Engineer: What is the target?

Analyst: A universal stress protein from Gammaproteobacteria, possibly just one domain of it. The binder is a nanobody of 114 residues.

Engineer: The target sequence is MYKKILVAIDLTEEAPQVLEKAARLREAHESTLVLTHVVEPVGYAYGGDIPMDLTELQDQLGKAAKDQLAAYGNQYNVAADQQIVTVGRPESEIHRLAKELDIDLIVVGSHGRSGFQLLLGSTANGVLHGAVCDVLAARIT

The starting nanobody is DVQLQESGGGLVQAGGSLRLSCAASGSILSFLATGWWRQAPGKEREFVARILRDGDTKLADSVKGRFTISIDSAENTLALQMNRLKPEDTAVYYCFAVSGETYWGQGTQVTVSS

Folding the sequences together gives this model.
């Protein structure tokens, strides 16, 4: 059913909840996992005596994201060339990658609220709104 | 650091053809995917075509049958052959490559006059 799954994670301590569900789907469907994290473009650096070079700051954020994503990739046996860090608006980058890589399922995390209501975060909602394939919003508790 | 350079854009009359090329500083076959997006003035960028590392291709419905995407591994270039061009194809065309991150070219203008 699903051959190629794009797992978009926010590199928090909650990422394993999303990744575990993606790993189960991989096993059930014999799928390939692609992991991604979207780094938002930096804003202006305010404060201090000298403004930070925005290009250098952006590069540092990207390198840090790559290191964190690699740790999860190693933990969940996802090859380095299936781990992608991009810069942009999360939903736009996720949809772009899904088109470019022939993704047939997107997995994103979503927080539930007290009182048995599930509310979509801005990324999960944005991904569903413009979906180019099936989307799974994995509940994070 | 990967660098991508597009060439082959220009002005062409409707019904004509253009061939875009994208040269990569690294091995083009090492990317998960390479391809083209385009952006017309005032519009959202639009997917055009991509080719996967295993040679699988996909084209947008709006260009299917008119455009062909290919890789020349000897020249280490990605190509987009554009036939039967229409004014609606007028846009800046961007080459992309995906590997641990996404790389973009600077863009090449294609203008189709009616």
């Amino acid at each position: 059913m699903y051959k190629k799954i794009l797992v978009a994670i926010d590199l928090t301590e909650e990422a394993p909840q999303v990744l575990e569900k993606a790993a189960r789907l991989r096993e059930a469907h014999e799928s390939t996992l692609v992991l991604t994290h979207v780094v938002e473009p930096v804003g202006y650096a305010y404060g201090g005596d000298i403004p930070m070079d925005l290009t250098e700051l952006q590069d540092q954020l990207g390198k840090a994201a790559k290191d964190q994503l690699a740790a999860y990739g190693n933990q969940y046996n996802v090859a380095a060339d299936q781990q992608i860090v991009t810069v942009g608006r999360p939903e736009s980058e996720i949809h772009r990658l899904a088109k470019e890589l022939d993704i047939d399922l997107i997995v994103v995390g979503s927080h539930g609220r007290s009182g048995f209501q599930l509310l979509l975060g801005s990324t999960a909602n944005g991904v569903l709104h413009g979906a180019v394939c099936d989307v799974l919003a994995a509940r994070i508790t | 650091d990967v660098q991508l350079q597009e060439s082959g854009g220009g002005l062409v009359q409707a019904g004509g053809s253009l061939r875009l090329s994208c040269a990569a500083s690294g091995s083009i076959l090492s990317f998960l995917a390479t391809g083209w997006w385009r952006q017309a003035p005032g519009k959202e960028r639009e997917f055009v075509a991509r080719i996967l590392r295993d040679g699988d291709t996909k084209l947008a419905d709006s260009v299917k049958g008119r455009f062909t995407i290919s890789i020349d591994s000897a020249e280490n270039t990605l190509a987009l052959q554009m036939n039967r061009l229409k004014p609606e194809d007028t846009a800046v065309y961007y080459c992309f490559a995906v590997s641990g991150e996404t790389y973009w070219g600077q863009g090449t203008q294609v203008t189709v006059s009616s």

Where is the site?

Analyst: It covers the target's helix residues R96, L97, K99, E100 and L101, the adjoining loop residue D102, and a loop and strand running from D81 to T86, with K4 and K66 nearby. Numbering is sequential along each chain, without an antibody scheme. Every structure and binding outcome here is a model's prediction, not a measurement. Each mutant is compared with the parent, the best design so far.

Engineer: Is F96H, in the binder's CDR3, expected to keep, gain or lose binding?

Analyst: It is likely to lose binding. F96 rests against the target's E100. Histidine hydrogen-bonds to E100 and R96, but the binder's L32 and L52 lose touch with the target's L101, and the binder's T102 moves its hydrogen bond from R96 to T86. The new polar contacts apparently don't repay the lost hydrophobic packing.

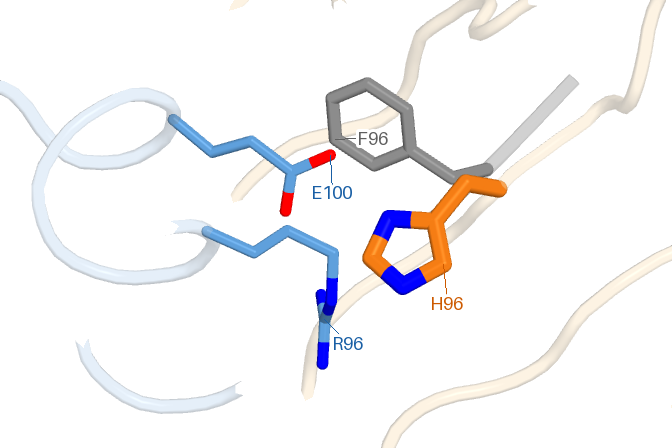
F96H beside the target's R96 and E100, with the old side chain gray, the new one orange and target residues blue. Dashes in these pictures mark polar contacts in a single prediction; a bond that most other predictions lack is treated as absent in the text.

Engineer: Will V98G, also in CDR3, let the binder engage the target more strongly?

Analyst: No, far less strongly in the prediction. V98 sits against the target's I84 and L101, bridging strand and helix. With glycine, the model finds no reliable placement for the binder, which suggests that this hydrophobic patch needs covering.

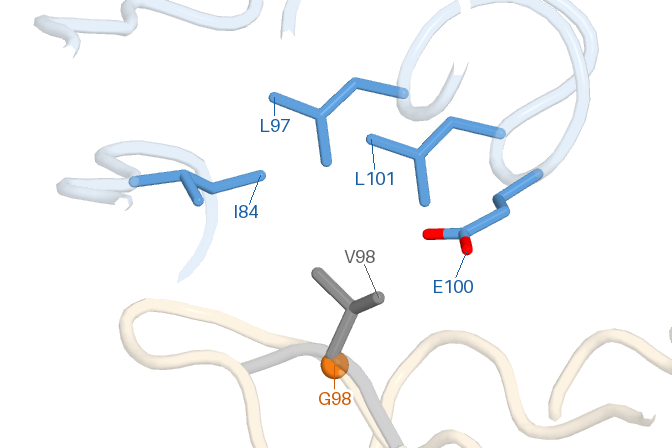
V98G overlaid on the parent's pose, near the target's I84, L97, E100 and L101.

Engineer: Up, down or flat: binding after F96A?

Analyst: Predicted to go sharply down. Alanine removes the ring that lies against the target's E100, and the binding mode becomes uncertain. A methyl group is probably too small to fill that space.

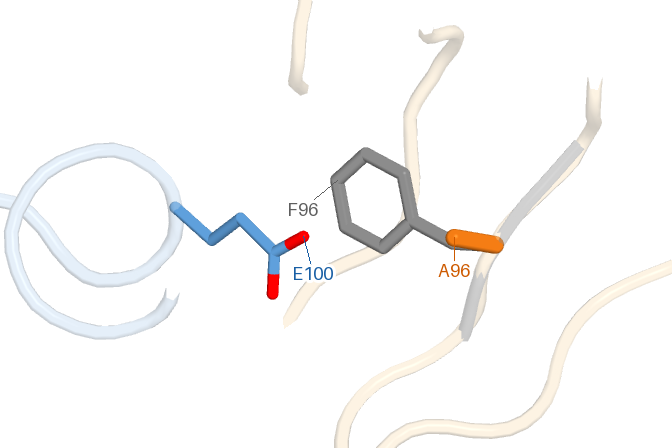
F96A overlaid on the parent's pose, near the target's E100.

Engineer: What is expected of L32G, in CDR1?

Analyst: A large loss of binding is likely. L32 touches the target's D81, Q82, I84 and L101, and glycine yields no dependable complex. Like the binder's V98, this leucine seems to anchor the nanobody on the hydrophobic patch.

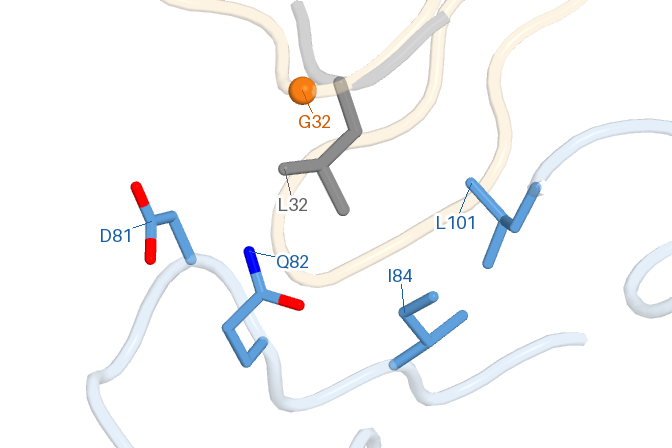
L32G with the target's D81, Q82, I84 and L101.

Engineer: Will L52R, in CDR2, give a stronger hold?

Analyst: No, the modelled hold is much weaker. Leucine leans on the target's L101. Arginine gives that up and puts a positive charge close to the target's K4, so repulsion plausibly compounds the lost packing.

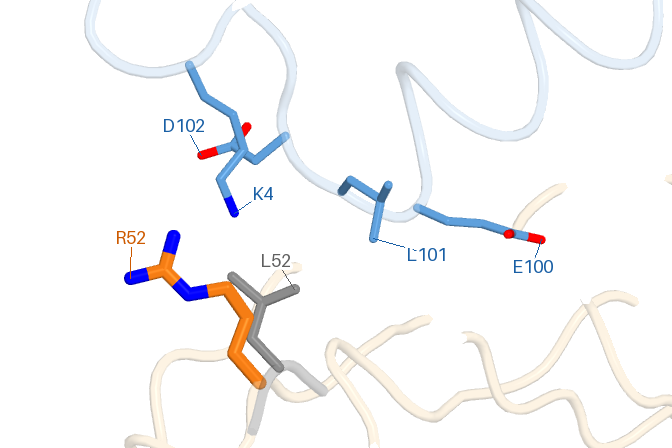
L52R with the target's K4, E100, L101 and D102.

Engineer: Which way does binding go after F96V?

Analyst: Far down, by prediction. Phenylalanine's contact with the target's E100 gives way to a complex the model cannot settle on. Valine is hydrophobic but short and branched, so reach and shape appear to matter too.

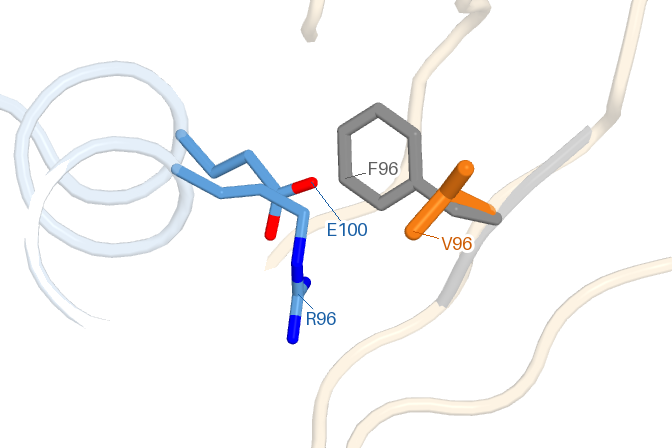
F96V overlaid on the parent's pose, near the target's R96 and E100.

Engineer: Should G100A, in CDR3, keep, gain or lose binding?

Analyst: It is expected to lose binding. The binder's G100 makes a backbone-to-backbone hydrogen bond with the target's V85, and alanine retains it, so the contacts don't explain the loss. Perhaps the loop needs a backbone shape that comes most easily to glycine.

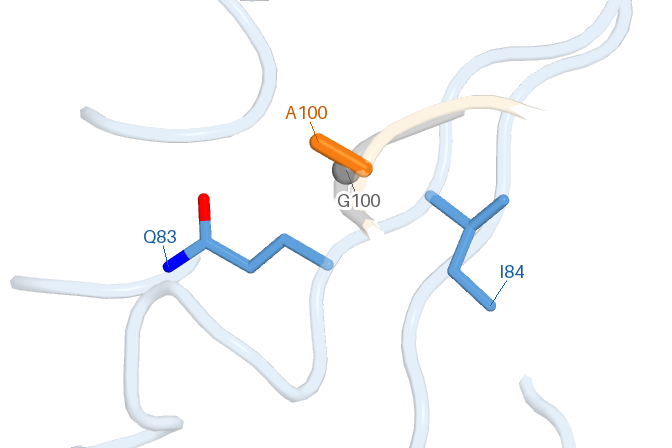
G100A with the target's Q83 and I84.

Engineer: Will F96Y make the binder engage more strongly?

Analyst: No, it is predicted to engage far less strongly. Tyrosine lies against the target's E100 just as phenylalanine does, leaving no obvious cause in the contacts. The added hydroxyl may be hard to accommodate.

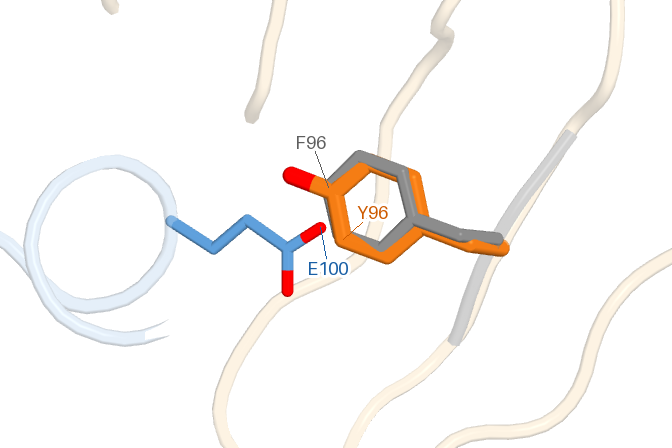
F96Y beside the target's E100.

Engineer: Up, down or flat after T102Y, in CDR3?

Analyst: Computed binding is steeply down. T102 touches the target's R96 and hydrogen-bonds to it, whereas the tyrosine mutant has no trustworthy docked arrangement. A large, rigid ring may not fit beside the helix.

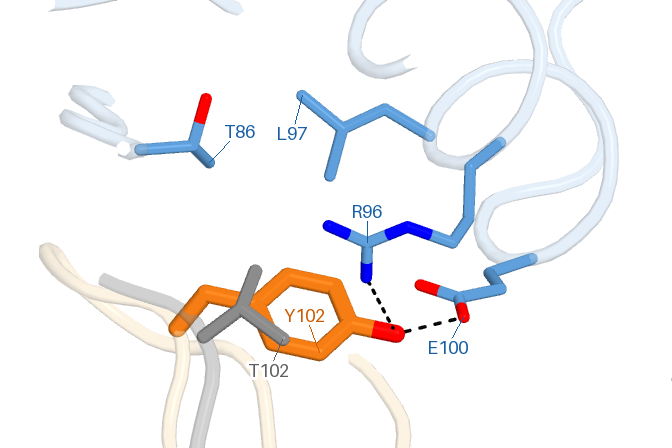
T102Y with the target's T86, R96, L97 and E100.

Engineer: What is the outlook for A33V, in CDR1?

Analyst: It is likely to lose binding. Alanine only grazes the target's E100 and L101. Valine makes full contact with L101, but the binder's L52 and V98 both lose theirs, while its T102 gains a hydrogen bond to the target's T86. The larger side chain seems to displace its neighbors from the patch.

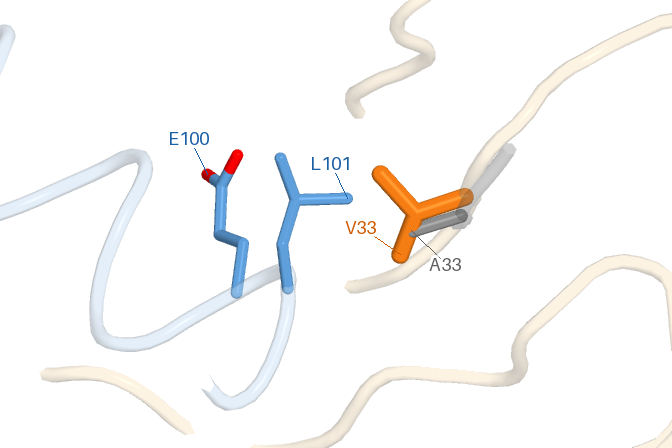
A33V with the target's E100 and L101.

Engineer: Will G100M strengthen the interaction?

Analyst: No, it is predicted to weaken it greatly. The backbone hydrogen bond to the target's V85 survives again, so the contacts offer no explanation. Methionine fares worse than alanine, which is consistent with little room for a side chain.

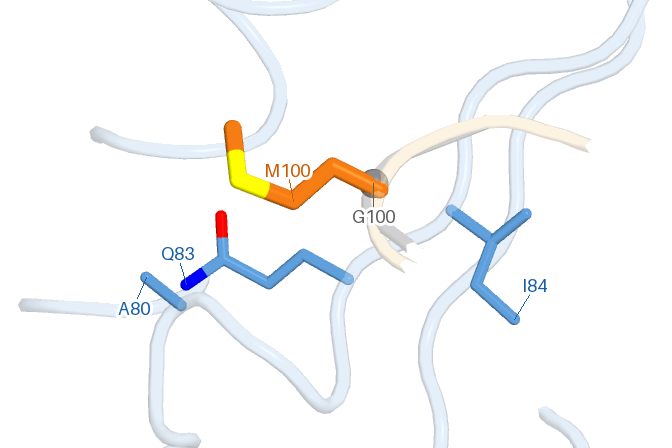
G100M with the target's A80, Q83 and I84.

Engineer: And binding after T102S: up, down or flat?

Analyst: Up, in the prediction. Serine keeps the hydrogen bond to the target's R96 but no longer presses against that residue, and the binder's R50 loses its hydrogen bond to the backbone of the target's E100. Those losses don't explain a gain, though dropping the methyl may let the loop settle more comfortably. This mutant becomes the parent.

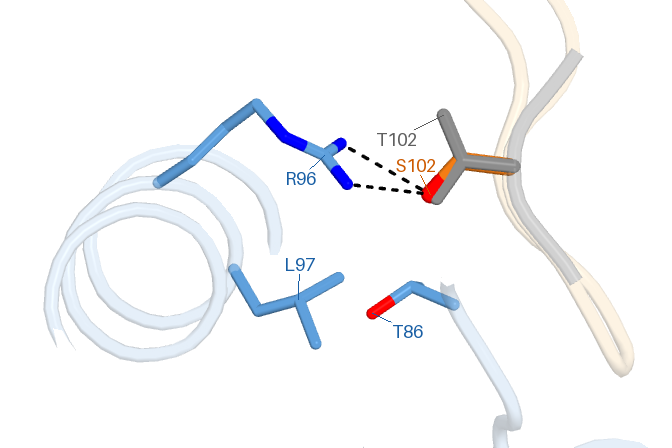
T102S with the target's T86, R96 and L97.

Engineer: On that parent, is L52P expected to keep, gain or lose binding?

Analyst: It is likely to gain binding. Leucine contacts the target's L101, while proline lies against D102 instead. The binder's L32 picks up contact with the target's I84, its R50 hydrogen-bonds to the backbone of the target's K99, and its D54 backbone bonds to the target's K4. Proline restricts the backbone, and may hold CDR2 in a shape that fits this end of the helix. The parent now carries T102S and L52P.

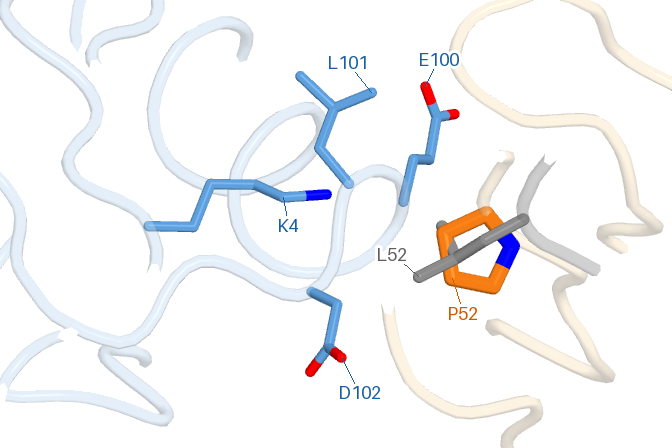
L52P with the target's K4, E100, L101 and D102.

Engineer: Will S102W let the binder engage more strongly?

Analyst: No, far less strongly, according to the model. Serine hydrogen-bonds to the target's R96, but with tryptophan the binder's position is unresolved. Together with tyrosine, this suggests that bulky aromatics don't suit the spot.

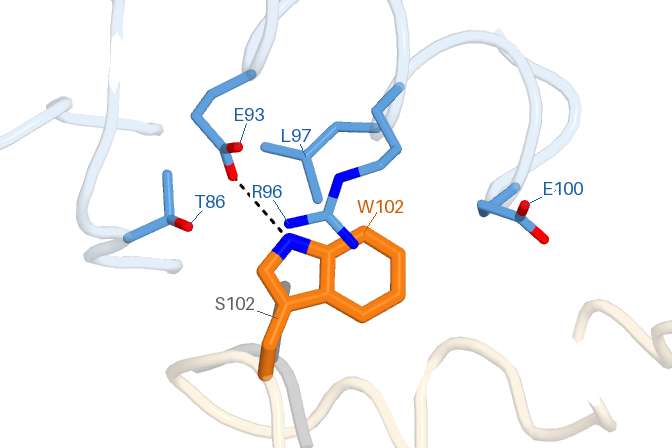
S102W with the target's T86, E93, R96, L97 and E100.

Engineer: Up, down or flat with S102R?

Analyst: Predicted to be about flat. In place of serine's hydrogen bond, arginine touches the target's T86, R96 and E100 and forms salt bridges with E93 and E100. Meanwhile the binder's framework W37 loses contact with the target's K99, and its W104 with R96, so gains and losses may cancel. A long side chain can apparently fit here if it is flexible. The parent keeps serine.

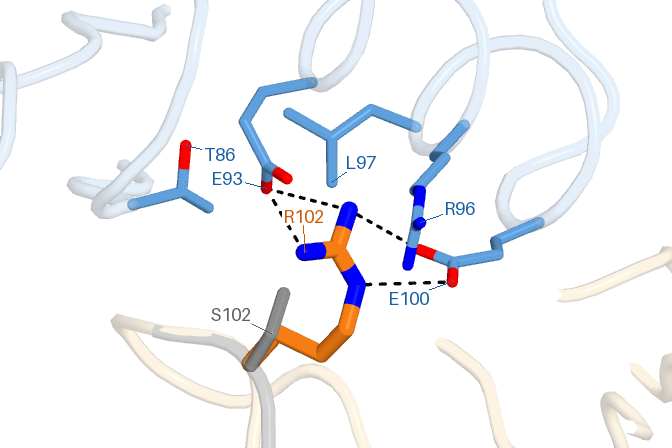
S102R with the target's T86, E93, R96, L97 and E100.

Engineer: How is R50I, in CDR2, expected to fare?

Analyst: It is likely to lose much of its binding. R50 lies along the target's E100 and D102, forms a salt bridge with D102 and hydrogen-bonds to the backbone of K99. Isoleucine can make neither polar interaction, which probably explains why no convincing complex emerges.

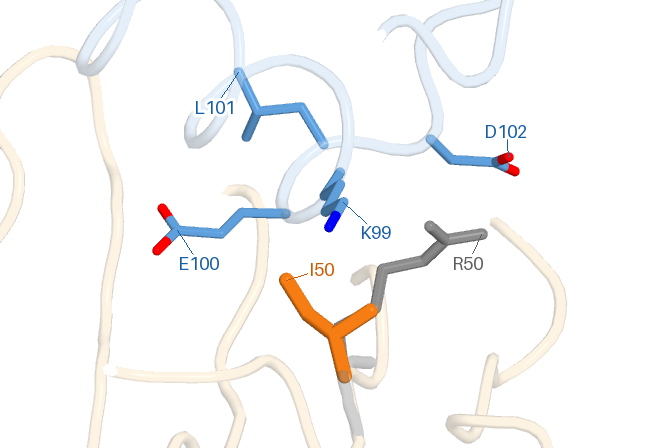
R50I overlaid on the parent's pose, near the target's K99, E100, L101 and D102.

Engineer: Will A33P tighten the binder's hold?

Analyst: No, the predicted hold is far weaker. In this parent, A33 nestles against the target's L101. With proline, the model cannot place the binder with any certainty. Proline lacks a backbone amide hydrogen and may distort the stretch that positions the binder's L32.

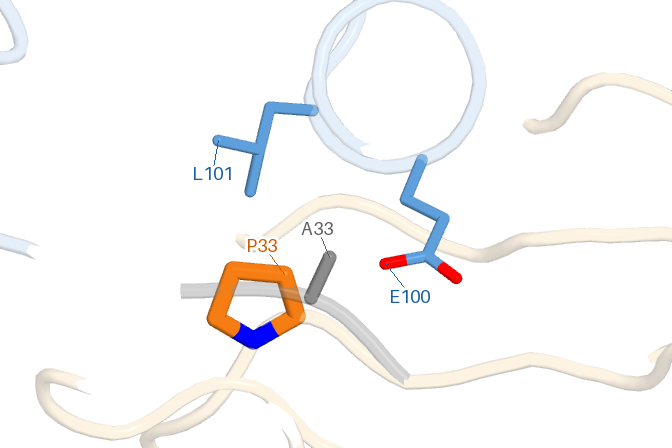
A33P overlaid on the parent's pose, near the target's E100 and L101.

Engineer: Up, down or flat: binding after D56R, in CDR2?

Analyst: Roughly flat, as computed. D56 hydrogen-bonds through its backbone to the target's D102, despite their like charges. Arginine keeps that bond and adds a salt bridge and side-chain contact, but the binder's P52 loses touch with D102. That trade may cancel the benefit, and salt bridges exposed to water often contribute little. The parent is unchanged.

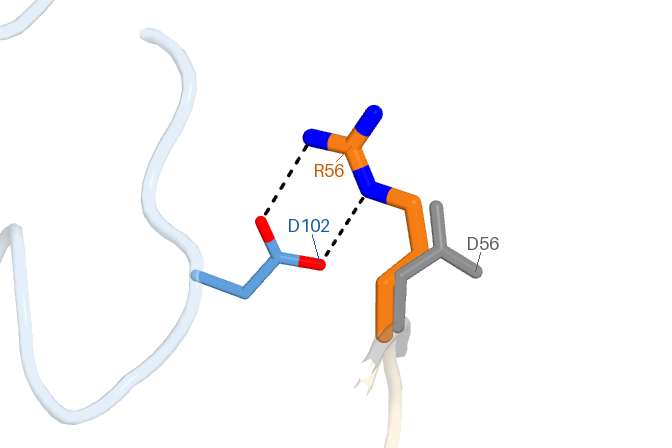
D56R beside the target's D102.

Engineer: Which design is best overall?

Analyst: The one carrying T102S and L52P. Its predicted binding is far better than that of the starting nanobody, and the model is confident of its interface.

Its sequence is DVQLQESGGGLVQAGGSLRLSCAASGSILSFLATGWWRQAPGKEREFVARIPRDGDTKLADSVKGRFTISIDSAENTLALQMNRLKPEDTAVYYCFAVSGESYWGQGTQVTVSS

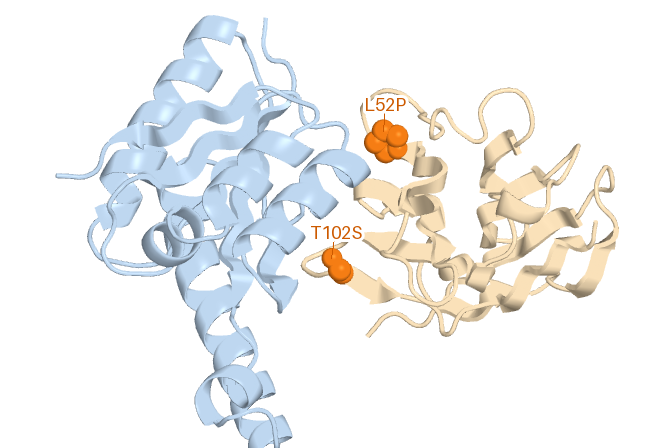
The whole final complex, with the target pale blue, the binder pale orange and the side chains that differ from the start as orange spheres.

Engineer: So what does this target want from a binder?

Analyst: The predictions favor hydrophobic cover for the target's I84 and L101, supplied by the binder's L32 and V98, with a small A33 alongside. Against the target's E100 they favor the binder's F96 over histidine, alanine, valine and even tyrosine. The target's D102 and K99 backbone suit the long, positive side chain of the binder's R50. Binder position 100 does best as glycine, pairing its backbone with the target's V85, while proline is preferred at binder position 52 and serine at 102, where it hydrogen-bonds to the target's R96.

The final model also has the binder's W37, F47 and W104 against the target helix, and salt bridges from the binder's R53 and E101 to the target's D81 and K66, though no mutant tests these.

The predictions argue against stripping the hydrophobic anchors or putting arginine at binder position 52, near the target's K4. On the binder they also disfavor aromatic rings at 102, valine or proline at 33, and side chains at 100. Extra salt bridges from 56 or 102 bring no predicted gain, and in each case come with the loss of existing packing.